Stepwise editing of a minibinder against an AMP-binding enzyme C-terminal domain

The target was an AMP-binding enzyme C-terminal domain-containing protein from Bilateria: MFPDRKKDLVKLQFGEYVSLGKVESELKACPLVDNICVYADPTKDNCVAIVSPVQQNLEELASSLGKTDLRLEKLCLDDDISKAVLKMLINVGKKARLEKFEFPSRVHLTSERWTPESDLVTAAFKLKRKIIQNRYQEDINRMYS

The starting design was a 70-residue minibinder: DEDSDEEIKEKLKRELIKLLRRLKSSKSGGGNGSSALKQLKLLLQFLMAFADDDPEEVEAIMNIIMRALQ

Structure prediction before any mutation:
């Protein structure tokens, strides 16, 4: 069986296909990622990512950057933190041999946990893509602006 | 941007030096913190991500480690 779901394939502006599930699976190896949802707009030449981070590891990164005593919500809004997360995602993607167009060009960090109670994942912790996309649409728009 | 990246890299290198000093002191005192080792692994992953396969940056990181362990 090829990719799990054809709905997880998005054809980008110049004809390259992104398998969202493949990219998410590879990038989940990043120690800062608890959950990740990759979004690809077919009218663009890149994709973006929404990340629910591992709080303890994000706090360790923040401490290393001299950003102590910030709540998770504030850390998710910090530009240096977001840049560091993106750099780590790219590093993980290079090790996984992702193509250039499969790397997220931007990342949005959310302090919201993705659980069955939040309705962002199923009881088996599979992403509910449409619901996640709707929940974070303004952030997706910002990442592409 | 490029200036921001250099500032981040310098902060991470300084934190690496501090952490390695703590680990050396803990080993000399007979203690070994598994938390400190987890912090070291994570910090090195941050540093390697910002090094972006630049051999001069990788060499700088290795020199810090070697000097701290002497």
């Amino acid at each position: 069986m090829f990719p799990d779901r054809k709905k997880d394939l998005v054809k980008l502006q110049f004809g390259e296909y992104v398998s969202l599930g493949k990219v998410e699976s590879e990038l989940k190896a990043c120690p800062l990622v608890d959950n990740i949802c990759v979004y690809a707009d077919p009218t663009k030449d890149n994709c973006v990512a929404i990340v629910s981070p591992v709080q303890q590891n994000l706090e360790e990164l923040a401490s290393s950057l001299g950003k102590t005593d910030l709540r998770l919500e504030k850390l998710c809004l910090d530009d240096d933190i977001s840049k560091a997360v993106l750099k780590m995602l790219i590093n993980v993607g290079k090790k996984a041999r992702l193509e250039k167009f499969e790397f997220p060009s931007r990342v949005h960090l959310t302090s919201e946990r993705w659980t069955p109670e939040s309705d962002l994942v199923t009881a088996a912790f599979k992403l509910k893509r449409k619901i996640i996309q709707n929940r974070y649409q303004e952030d997706i728009n910002r990442m592409y602006s | 941007d490029e200036d921001s990246d250099e500032e981040i890299k310098e902060k991470l290198k300084r934190e690496l030096i501090k952490l390695l000093r703590r680990l050396k002191s803990s080993k000399s005192g007979g203690g070994n913190g598994s938390s400190a080792l987890k912090q070291l692994k994570l910090l090195l992953q941050f540093l390697m991500a910002f090094a972006d396969d630049d051999p001069e940056e990788v060499e700088a990181i290795m020199n810090i480690i070697m000097r701290a362990l002497q």

All structures and effects described here were computed, and none was confirmed by experiment.

The first step made the binder edits F46->Y and A49->F, which seemed strongly unfavorable to predicted binding. In the binder's second helix, F46 had rested against target L32, L61 and M88, and A49 against target K87, M88 and N91. The variant could not be placed reliably and was dropped. A hydroxyl among hydrophobic residues or a ring in the space of a methyl group could each have been responsible.

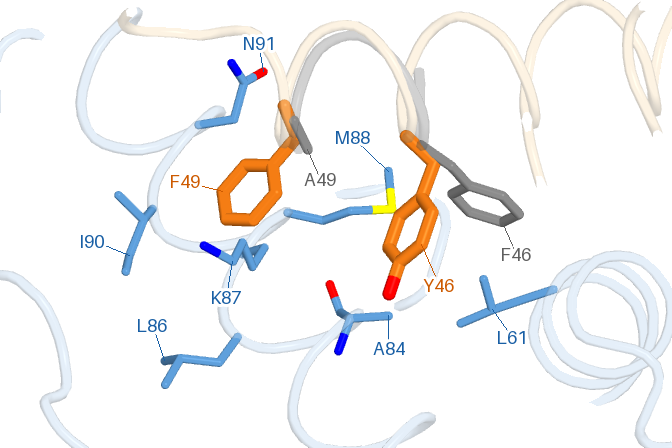
F46->Y and A49->F laid onto the earlier pose near target L61, K87, M88 and N91, with old side chains gray, new ones orange and target residues blue. Dashes in these pictures mark polar contacts in a single prediction; some don't hold up in repeat predictions, and the text doesn't count them.

Introducing E15->R and K38->R shifted predicted binding favorably. Position 15, in the first helix, stayed against target S64. In the second helix, K38 had lacked a steady partner, whereas R38 formed a hydrogen bond to target N57 and a salt bridge with target E60. More positive charge near that glutamate plausibly helped, although the edits were not separated. Both were carried forward.

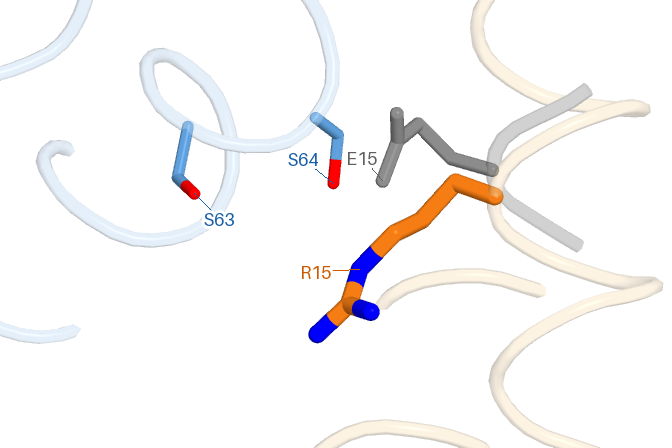
E15->R beside target S63 and S64.

Predicted affinity following L12->A and L43->V turned out about the same. Binder L12 had leaned on target L65, and alanine only grazed target S64 and L65. Position 43 remained at the margin of target S64. Neither leucine appeared essential, but the edits were not kept.

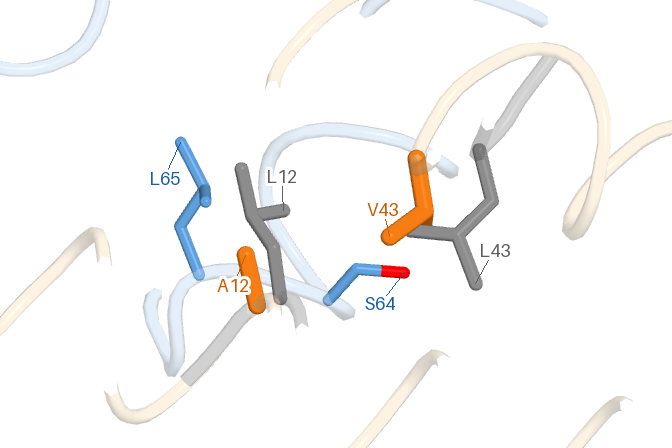
L12->A and L43->V near target S64 and L65.

The pair D1->L and F50->L appeared unfavorable to modelled binding and was set aside. At the binder's N-terminus, L1 gained side-chain contact and a backbone hydrogen bond with target D80. In the second helix, L50 kept the phenylalanine's contact with target K87 but not with A84. Binder S4 and D5 also lost their polar links to target K83, so the cost had several possible sources.

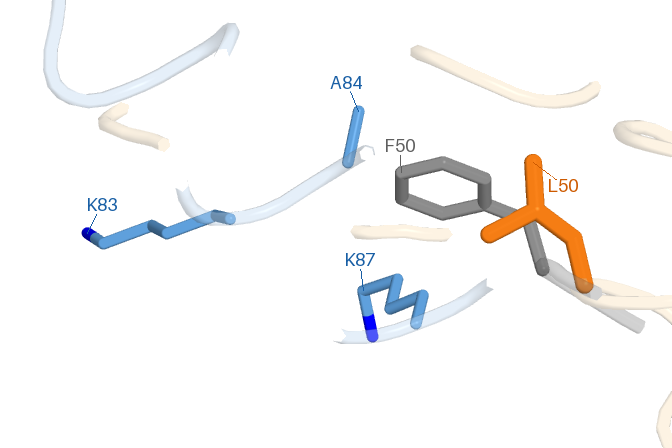
F50->L near target K83, A84 and K87.

The single edit D1->S moved predicted binding in a favorable direction and joined the best design so far. Serine only brushed target D80, much as aspartate had brushed target K83. Its neighbors shifted, however: binder E2 came against target D79, and the backbone of binder D3 hydrogen-bonded to target D80. Removing a negative charge may have let this acidic tail settle beside the target's aspartates.

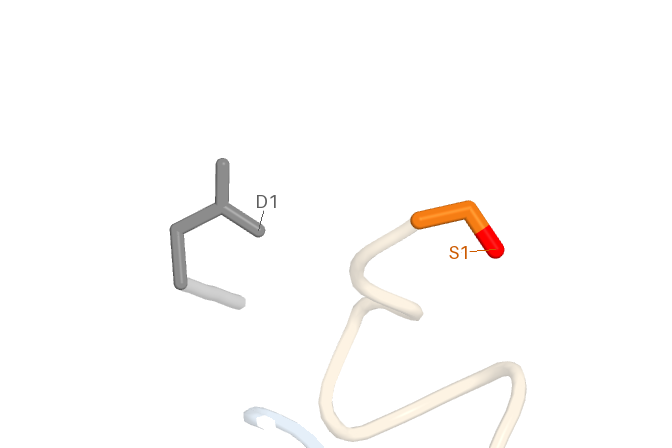
D1->S with the old binder laid onto the new pose and no target residue close enough to draw.

With L12->Q and Q39->M, expected affinity turned out much lower. Binder L12 had contacted target L65, and Q39, in the second helix, had lain against target E60. No dependable arrangement emerged for the variant, which was discarded. Each edit had reversed the polarity of a contacting side chain, but their shares of the loss were unclear.

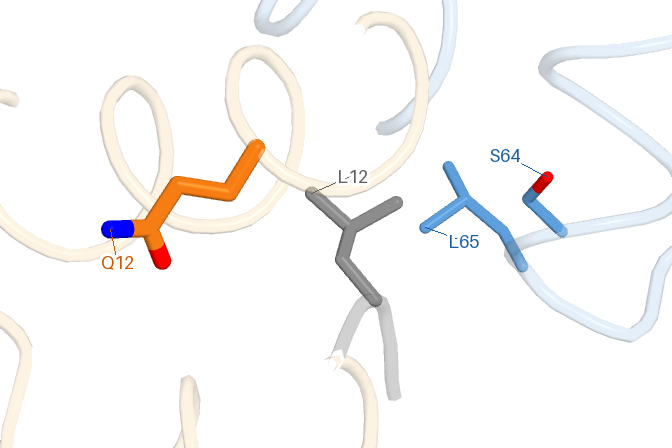
L12->Q laid onto the earlier pose near target S64 and L65.

The next step, A49->E with D52->Y, seemed highly unfavorable to predicted binding and was not retained. Binder E49 gained a salt bridge with target K95 and a backbone hydrogen bond to target N91, but lost contact with target K87. In the loop after the second helix, Y52 lay along target N91, K94 and K95, giving up the aspartate's salt bridge with K94. The tail's new contacts with target D79 and D80 also vanished. The added contacts apparently did not make up for those displaced.

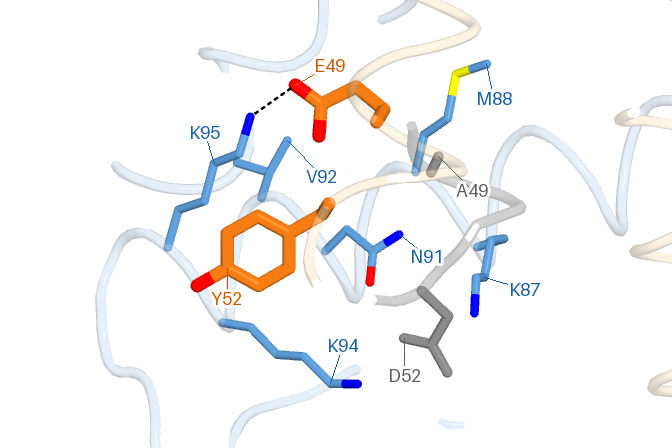
A49->E and D52->Y near target K87, M88, N91, K94 and K95.

Placed in the best design so far, I8->F shifted computed binding unfavorably and was dropped. In the first helix, isoleucine had touched target K83, and the ring reached target L65 and D80 as well. Yet binder E2 and D3 lost contacts with target D79 and D80, suggesting that the extra bulk disturbed the adjacent tail.

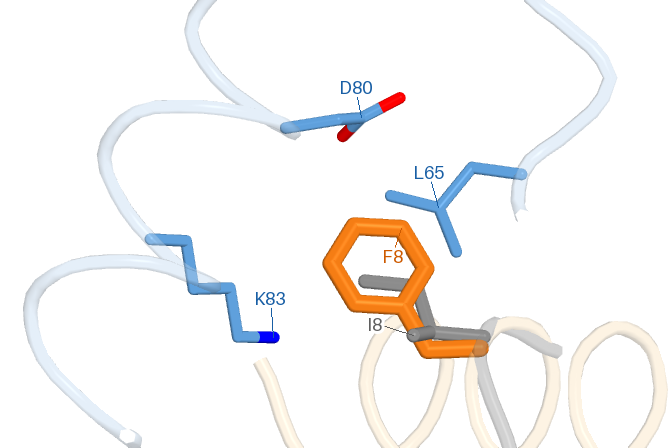
I8->F among target L65, D80 and K83.

Predicted affinity after N32->D was essentially unchanged. This position in the binder's second helix had no steady partner on the target in either form, which probably explained why the added charge mattered little. Asparagine was retained.

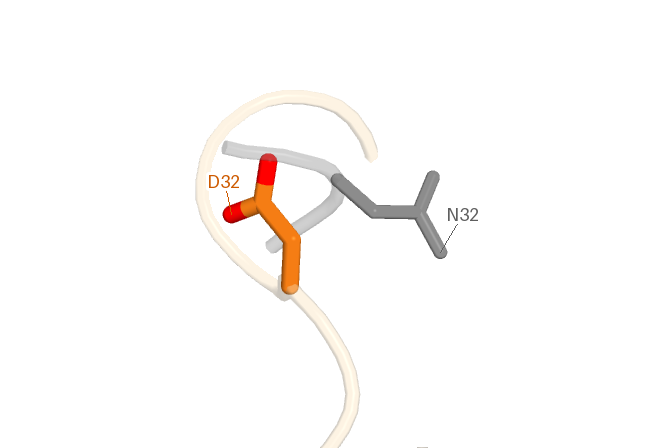
N32->D with no target residue close enough to draw.

It seemed that K11->A was unfavorable to predicted binding. Both side chains touched target L65 from the first helix, but the variant again lost tail contacts with target D79 and D80. The long lysine may have covered L65 better or offset the binder's nearby acidic residues, although the contacts did not establish a cause. Lysine stayed.

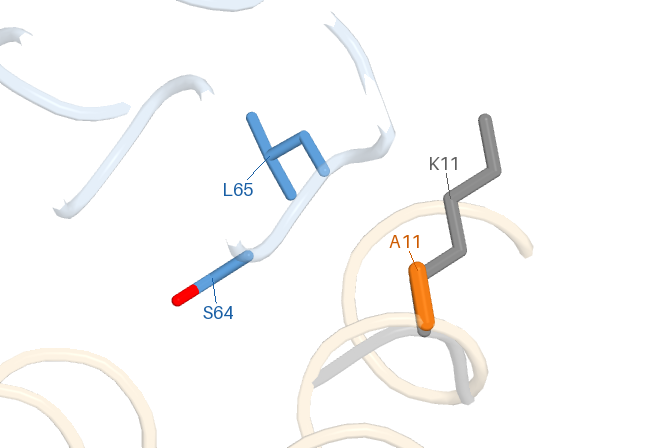
K11->A near target S64 and L65.

Together, L43->I and A49->M shifted modelled binding unfavorably and were left behind. Binder I43 came against target E60, while M49 reached target P31, kept M88 and N91, and lost K87. The same tail contacts disappeared. Enlarging position 49 may have altered how the helix sat, though neither edit was isolated.

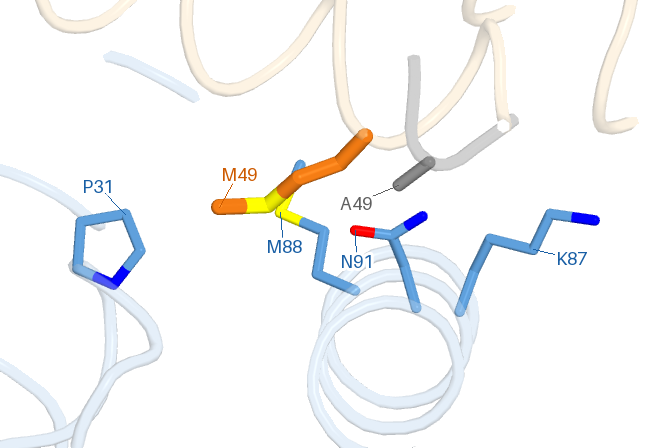
A49->M among target P31, K87, M88 and N91.

Expected affinity following R15->T and L42->V turned out far lower, and the pair was rejected. In the best design so far, R15 formed a salt bridge with target E60 and touched target S64, while L42 in the second helix spanned target P31, N57 and E60. The variant's position on the target was uncertain. Both replacements were shorter and beta-branched, which could have reduced their reach and weakened the helices.

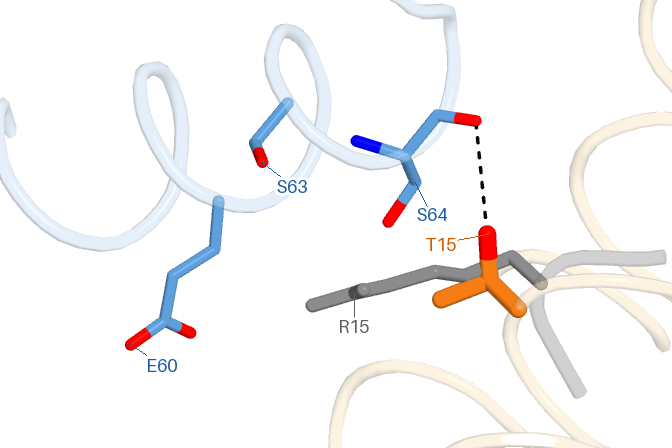
R15->T near target E60, S63 and S64.

The combination of R15->N and A49->S appeared very unfavorable to predicted binding and was also discarded. Binder N15 still met target S64 but had no salt bridge with target E60. S49 kept target M88 and N91 while losing K87, and tail contacts with target D79 and D80 were lost too. A hydroxyl may have suited the snug site beside M88 poorly, and both new residues favor helices less than those they replaced.

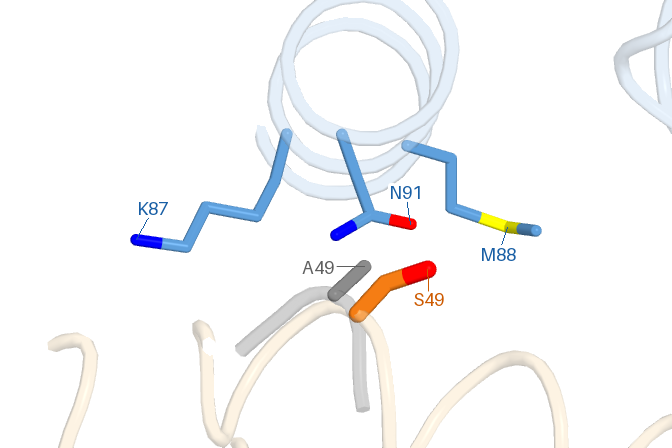
A49->S near target K87, M88 and N91.

On its own, R15->V left predicted binding about where it was. Valine preserved the contact with target S64 and gave up the salt bridge with target E60. That bridge therefore seemed dispensable, and its loss alone was unlikely to explain the two preceding steps, which pointed tentatively to binder positions 42 and 49. Arginine was kept.

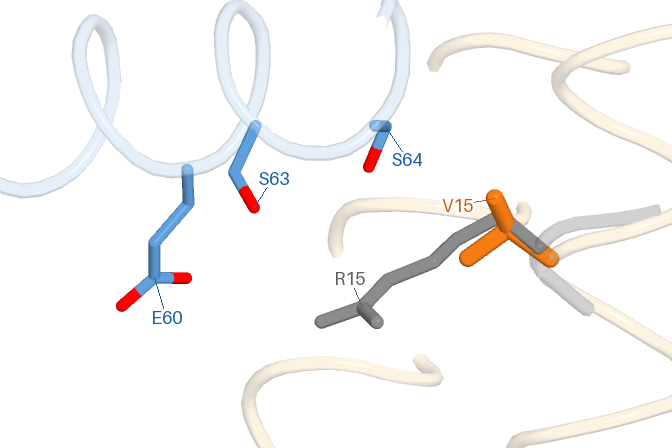
R15->V near target E60, S63 and S64.

Computed affinity following D3->L turned out higher, and the edit was carried forward. In the binder's tail, D3 had hydrogen-bonded through its backbone to target D80 and K83, but had held its negative charge close to D80. Leucine preserved those bonds and the contact with D80 without the likely repulsion. Binder S1 also gained hydrogen bonds to target D79, D80 and K83.

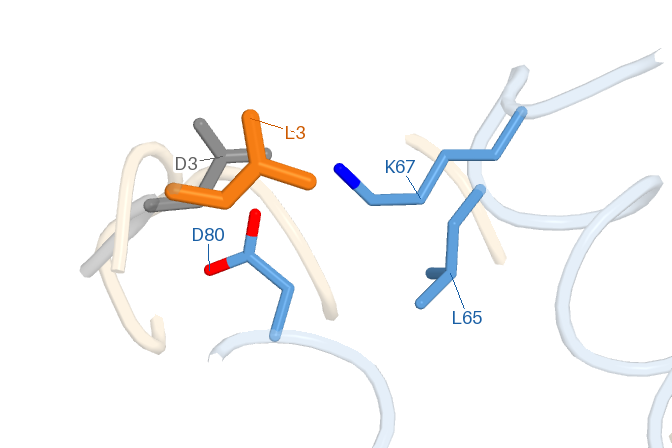
D3->L near target L65, K67 and D80.

The neighboring edit E2->S seemed inconsequential for predicted binding and was not adopted. Serine kept the backbone hydrogen bond to target D80 and replaced a close approach of like charges with a side-chain hydrogen bond. The contacts did not explain why this apparently better chemistry brought no gain.

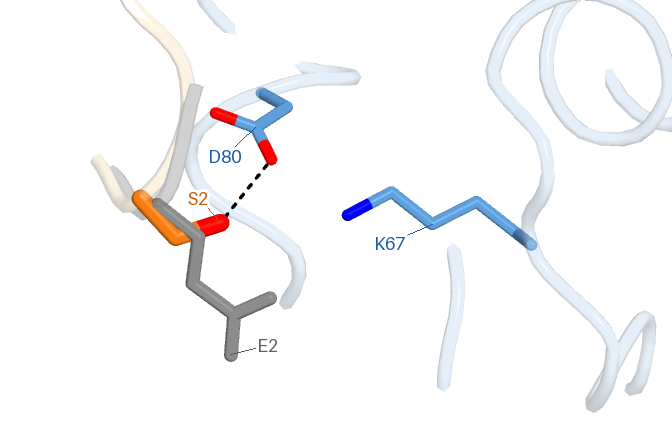
E2->S near target K67 and D80.

Made alone in the best design so far, L12->Q shifted predicted binding unfavorably and was dropped. Glutamine met target S64 instead of L65, and binder S1 lost hydrogen bonds to target D79 and K83. Since alanine had been tolerated here alongside L43->V, the cost probably came from polarity beside target L65 more than from losing leucine's bulk.

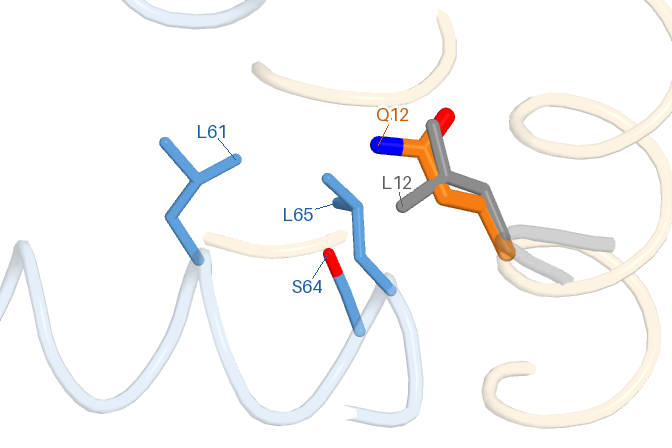
L12->Q near target L61, S64 and L65.

Modelled affinity after R38->S and F50->A turned out much as before. Binder S38 lost the arginine's contacts with target Q56, N57 and E60, while A50 lost target A84 and only skimmed K87. The contacts did not account for such tolerance, but it suggested that neither large side chain was essential. The edits were not kept.

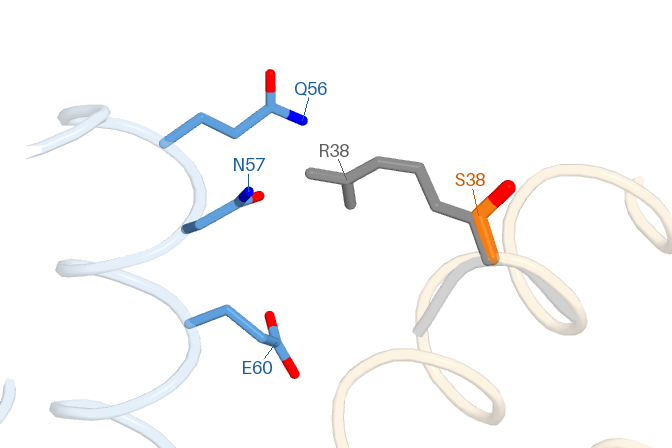
R38->S near target Q56, N57 and E60.

The edits Q39->R and F46->L seemed favorable to predicted binding and were both adopted. Binder Q39 had by then only grazed target E60, whereas R39 lay against it, adding positive charge without a defined salt bridge. L46 stayed against target L61 and M88 and gave up L32, which binder L42 now reached, while binder Q45 gained contact with target M88. The smaller hydrophobic residue may have let the helix seat more closely, but the gain could not be assigned to either edit.

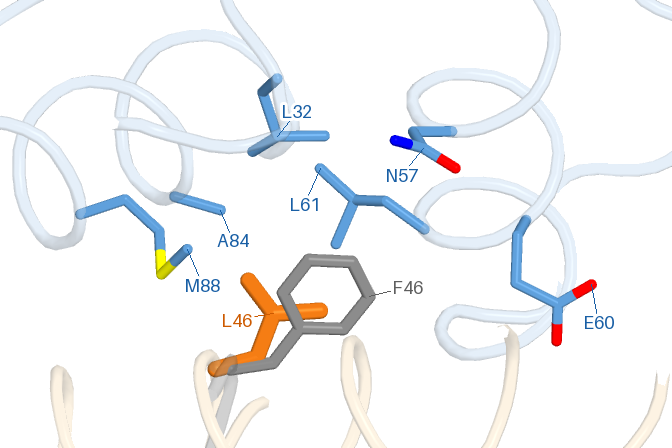
F46->L near target L32, L61, A84 and M88.

The best design overall carried D1->S, D3->L, E15->R, K38->R, Q39->R and F46->L, and had a confidently modelled interface with far better predicted binding than the start: SELSDEEIKEKLKRRLIKLLRRLKSSKSGGGNGSSALRRLKLLLQLLMAFADDDPEEVEAIMNIIMRALQ

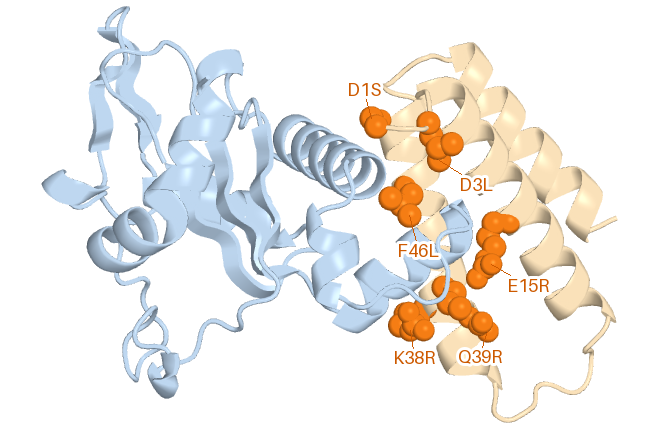
The final complex, with the target pale blue, the binder pale orange and side chains that differ from the start as orange spheres.

The predictions favored a second helix presenting leucines at binder positions 42 and 46 and alanine at 49 to the surface around target P31, L32, L61 and M88. Every variant with a larger or more polar residue at 49 fared worse, as did those with tyrosine at 46 or valine at 42, though each carried a second edit. Near target L65, they favored isoleucine over phenylalanine at binder position 8, lysine over alanine at 11, and a nonpolar residue over glutamine at 12.

Around this core, the predictions favored arginines at binder positions 15, 38 and 39 near target E60, although those at 15 and 38 appeared replaceable. Binder D5 and D52 paired with the target's lysines, D5 with K83 and K87 and D52 with K94, but neither was tested alone. The clearest isolated gains came from serine at binder position 1 and leucine at 3, which favored avoiding aspartate at both and letting the tail's backbone hydrogen-bond to target D79, D80 and K83.